Mutations in a nanobody against bacterial ribosomal protein uL18

The target is bacterial large ribosomal subunit protein uL18: MVSKVSVTRRAGRVRRKLKAVATERPRLSVYRSSKHIYAQVIDDVKGHTLAAASSLDKDLREKLKTGADVDAAGVVGKLIAERAKKAGIDKVVFDRGPYIYHGRVKALADAAREGGLEF

The starting nanobody, numbered sequentially along its chain: QVQLVESGGGMVQPGGSLRLSCAASGFTFSSQAMSWVRRAPGKGPEWVSTIVEPFNFESYAESVEGRFTISRDNAKNTLYLQMNSLKPEDTALYYCAKGRGNPFFGEYDYWGQGTQVTVSS

All structures and binding effects here are computed, not measured.

Does the nanobody gain or lose predicted affinity with S31H? Neither; it is about the same, so the starting design remains the current lead. In CDR1, serine has no steady partner, while histidine rests against target H48. The pose shifts, and losses elsewhere, including nanobody W47's contact with target Y31, may offset that gain.

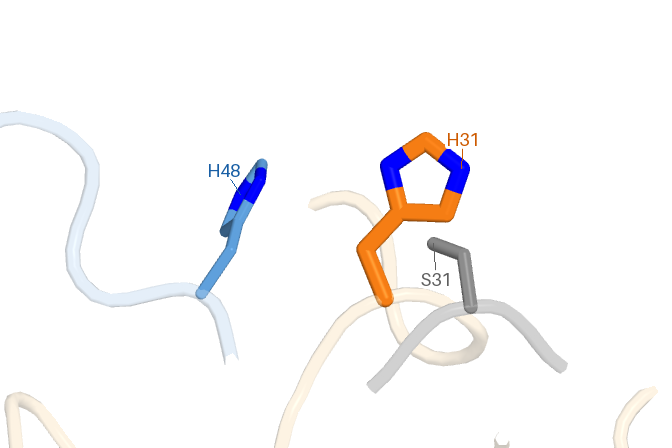
S31H beside target H48, with the old side chain gray, the new one orange and target residues blue. Only one of the repeated predictions is pictured each time, with dashes for its possible hydrogen bonds; the discussion ignores those that don't recur across predictions.

Do V52N and D109E together reduce the modelled hold on the target? Yes, the hold is reduced. CDR2 position 52 trades packing against target T49 for a hydrogen bond to target Q40, while CDR3 position 109 only grazes the target before and after. A polar group may be poor compensation for lost packing, but neither mutation is tested alone.

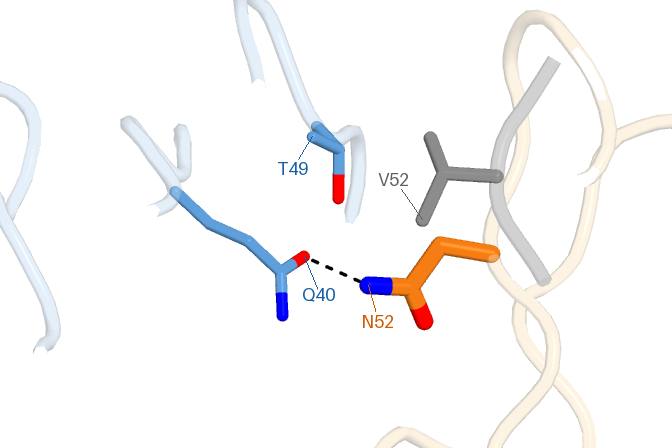
V52N with target Q40 and T49.

If only candidates that improve predicted binding qualify, does F57Q with F104V? It doesn't; predicted binding falls sharply. In the lead, CDR2's F57 lies across target Y38, Q40 and A52 to S54, and CDR3's F104 meets target Y31, P98 and Y99. Removing both rings probably costs substantial packing, though the candidate cannot be placed reliably enough to tell.

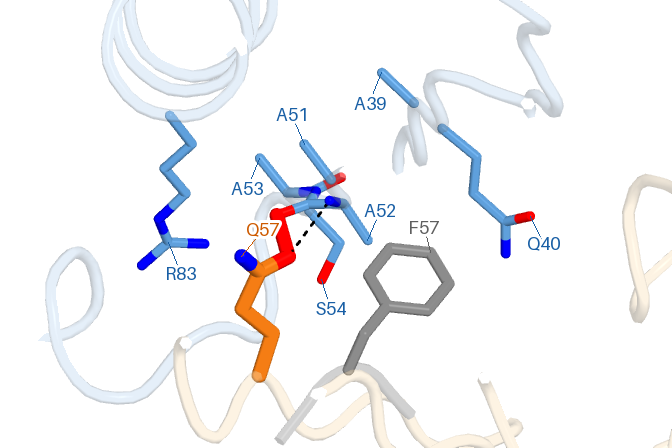
F57Q with target residues including Q40, A52, A53 and S54.

Is it true that F57V with F105L leaves predicted binding unaffected? Yes, essentially, and the lead stands. Valine keeps target A52 and A53 from the ring's wider footprint, while CDR3's L105 loses the phenylalanine's contacts with target D95 and G97. Both mutations could be harmless, or their effects could cancel.

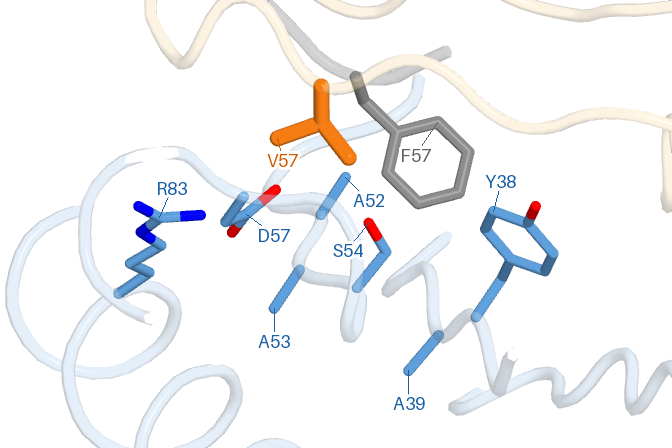
F57V with target residues including Y38, A52 and A53.

Does R100A gain or lose computed affinity compared with the current lead? Neither, so it is not kept. This CDR3 arginine leans on target I42 but sits near the like charge of target R15, whereas alanine merely brushes target D44 and G47. Relief from repulsion may balance the lost packing.

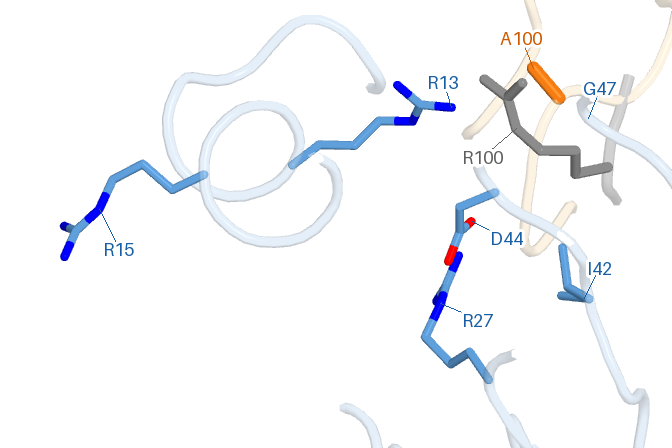
R100A with target residues including R15, I42, D44 and G47.

Do S31N and G101P loosen the predicted hold? No, it is about the same, and neither is carried forward. N31, like the serine, finds no steady partner. In CDR3, proline adds packing against target Q40 where glycine had no lasting contact, but neighbouring N102 loses its hydrogen bond to target S29, perhaps an even exchange.

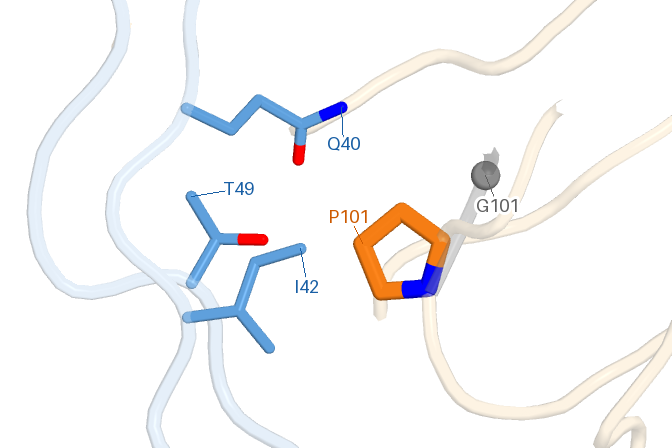
G101P with target Q40, I42 and T49.

Does F105V qualify as an improvement in predicted binding? It qualifies and becomes the current lead. Valine gives up the ring's contacts with target D95 and G97 and makes no steady ones itself. The benefit may come from the shifted pose, in which nanobody Y60 forms a backbone hydrogen bond with target Y31 and nanobody R100 bonds to the backbone of target G47.

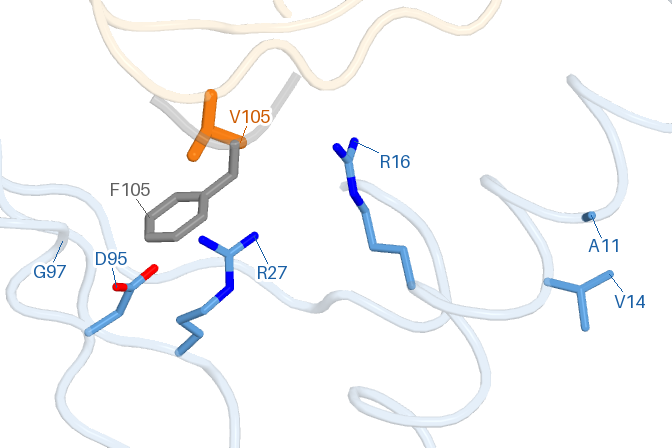
F105V with target residues including R27, D95 and G97.

Would V105D leave computed binding unchanged? No, it rises, and this candidate takes the lead. Where valine had no partner, aspartate forms a salt bridge with target R27, which nanobody E107 relinquishes. Nanobody R100 gains a salt bridge to target D44, although it also nears the positive R27, and nanobody F55 reaches target R83. The new charge pairs plausibly explain the gain.

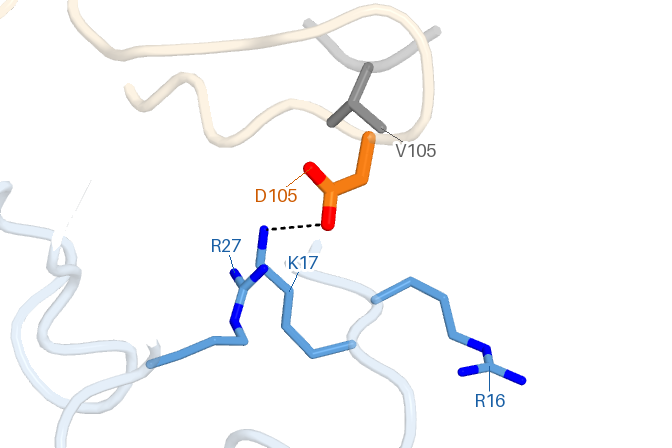
V105D with target R16, K17 and R27.

Does the R100L candidate gain or lose predicted affinity? It loses affinity. Leucine keeps the packing against target I42 and avoids repulsion from target R27, but cannot form the salt bridge to target D44. That bridge was absent when R100A was tolerated, which may be why removing the arginine now has a cost.

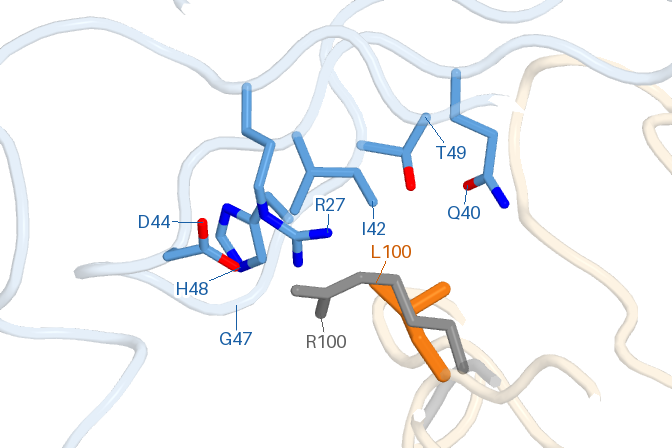
R100L with target residues including R27, I42 and D44.

Do V52P and Y110F weaken the modelled grip? Yes, greatly, and no reliable pose emerges. In the lead, V52 sits against target T49, while CDR3's Y110 has no steady contact. Proline restricts the backbone and could distort CDR2, but the pair does not isolate its effect.

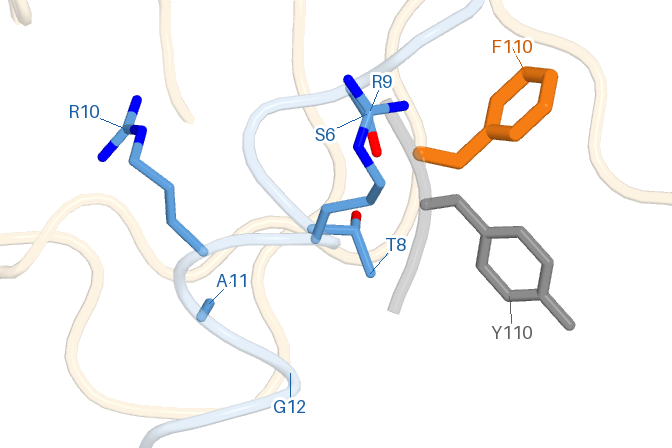
Y110F with target residues including S6, T8, R9 and R10.

With room only for gains in predicted binding, does F104W make the cut? It doesn't; predicted binding goes down. The larger ring keeps target Y31 but leaves P98 and Y99 for the target's strand residues S29, V30, Y38 and Q40. Nanobody Y60 also loses its backbone hydrogen bond to target Y31, suggesting that the extra bulk disturbs a better arrangement.

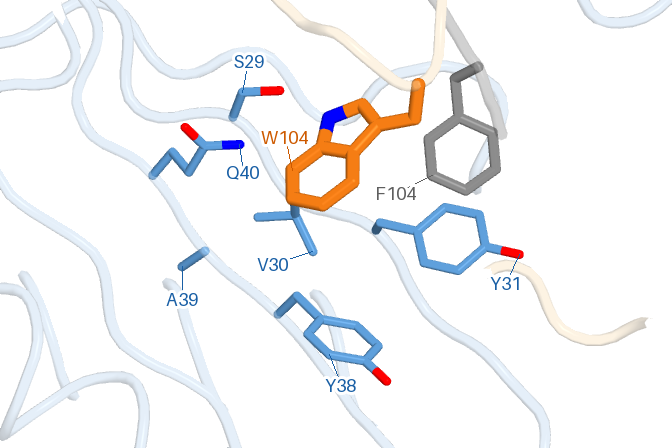
F104W, with the old binder laid onto the new pose, near target residues including S29, Y31, Y38 and Q40.

Is it true that R100L with D109M makes no difference to expected binding? No, it drops. Position 109 has no steady contact as either residue, and L100 again keeps target I42 while losing the bridge to target D44. Since R100L alone also does worse, it is the likelier cause.

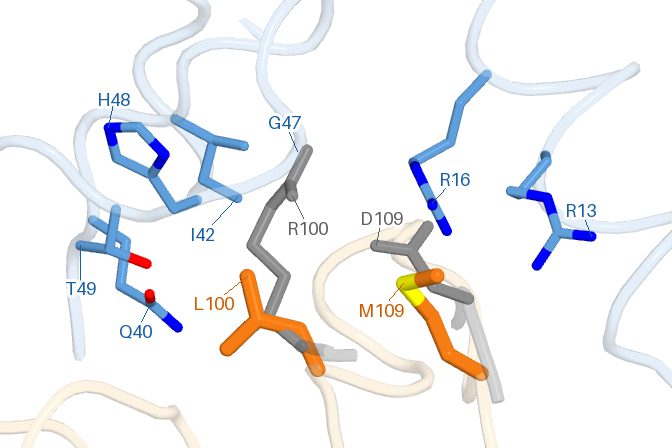
R100L and D109M with target residues including R13, R16 and I42.

Does F57I with R100H raise or lower predicted affinity? It lowers it by a large margin. Isoleucine touches target A52 and D57 instead of the ring's broad patch, and histidine retains target I42 without the bridge to target D44. Nanobody F55 also lifts off target L50, A51 and A52, so damage in both loops may add up.

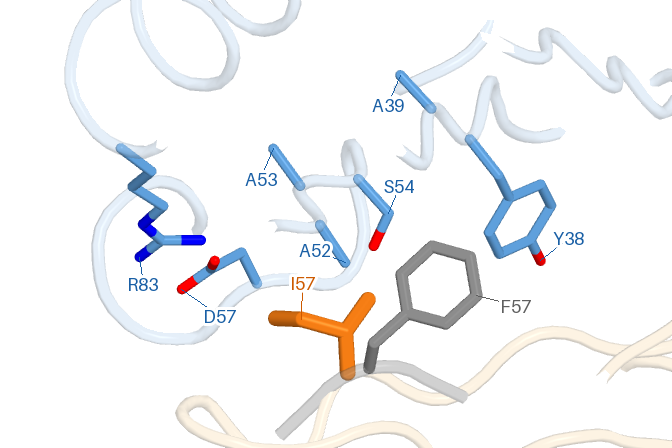
F57I with target residues including Y38, A52 and D57.

Does P103V reduce the computed hold on the target? Yes, it does. The CDR3 proline rests on target Y31, whereas valine makes a backbone hydrogen bond to target Q40 in a different binding pose. Proline's rigidity may help keep the loop in a suitable shape.

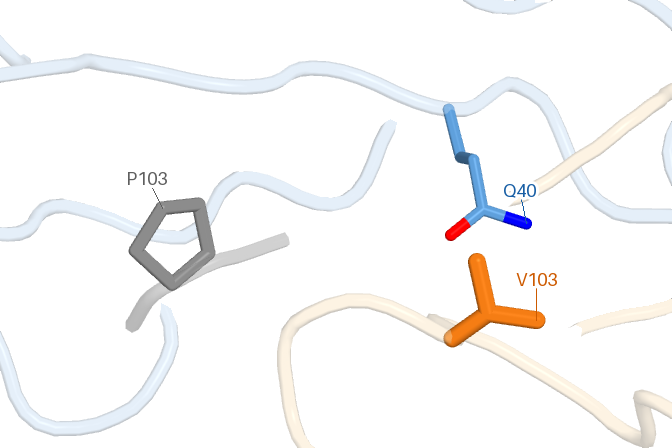
P103V, with the old binder laid onto the new pose, beside target Q40.

Does D105L earn a place by improving predicted binding? It doesn't; predicted binding falls steeply. The salt bridge to target R27 disappears, and leucine only skims target R27, D95, G97 and P98. Nanobody Y60's backbone hydrogen bond to target Y31 goes too. This single mutation supports the inference that negative charge suits position 105.

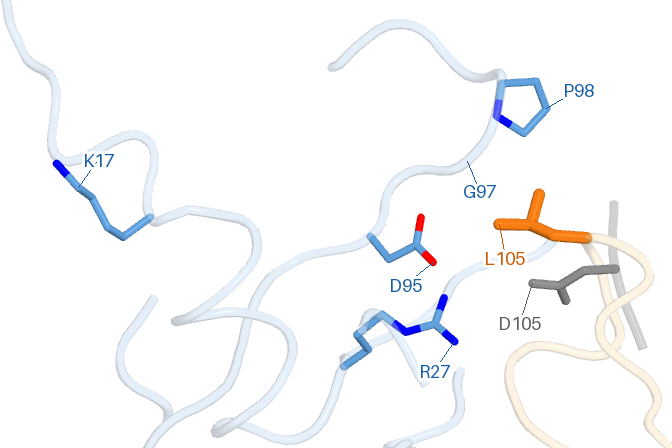
D105L with target K17, R27, D95, G97 and P98.

Would R100W with E107Y leave predicted binding where it is? No, it rises, and this candidate becomes the lead. Tryptophan keeps target I42, shedding both the bridge to target D44 and the repulsion from target R27. In CDR3, E107 paired with target K17 but lay near the negative target D44; tyrosine instead lies against target K4 and G47. Nanobody P45 also gains target V7, and nanobody G101 a backbone hydrogen bond to target Q40. Replacing mixed charge interactions with aromatic packing may help, though neither mutation can be credited alone.

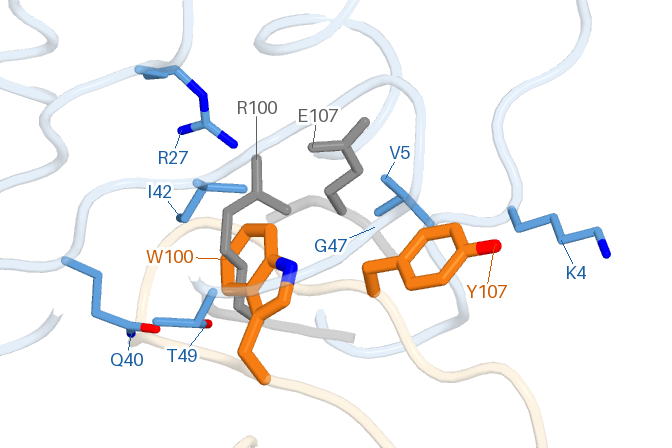
R100W and E107Y with target residues including K4, R27, I42 and G47.

The best design overall carries R100W, F105D and E107Y and is predicted to bind far better than the start, with a confidently modelled interface: QVQLVESGGGMVQPGGSLRLSCAASGFTFSSQAMSWVRRAPGKGPEWVSTIVEPFNFESYAESVEGRFTISRDNAKNTLYLQMNSLKPEDTALYYCAKGWGNPFDGYYDYWGQGTQVTVSS

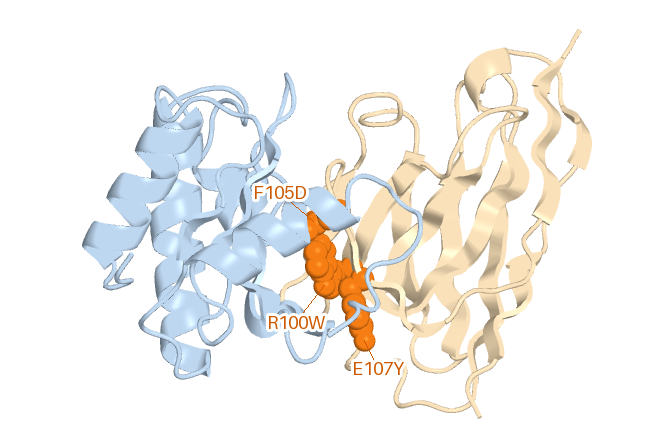
The final complex, with the target pale blue, the nanobody pale orange and side chains that differ from the start as orange spheres.

Against this target, the predictions favor a hydrophobic CDR2, with V52, F55 and F57 covering the target's strands around Y38, Q40 and T49 to S54. In CDR3 they favor proline at 103 and phenylalanine at 104 against target Y31, aspartate at 105 facing target R27, and aromatic residues at 100 and 107, taken together, against target I42, K4 and G47. Framework residues Y60, E62 and E65 add hydrogen bonds between target Y31 and Y38, though no candidate tests them.

The predictions disfavor leucine in place of D105, tryptophan at 104, valine at 103, and leucine at 100 once D105 is present. Asparagine or proline at 52, and glutamine or isoleucine at 57, also fare poorly, but each appears only alongside a second mutation, so those cautions are less certain.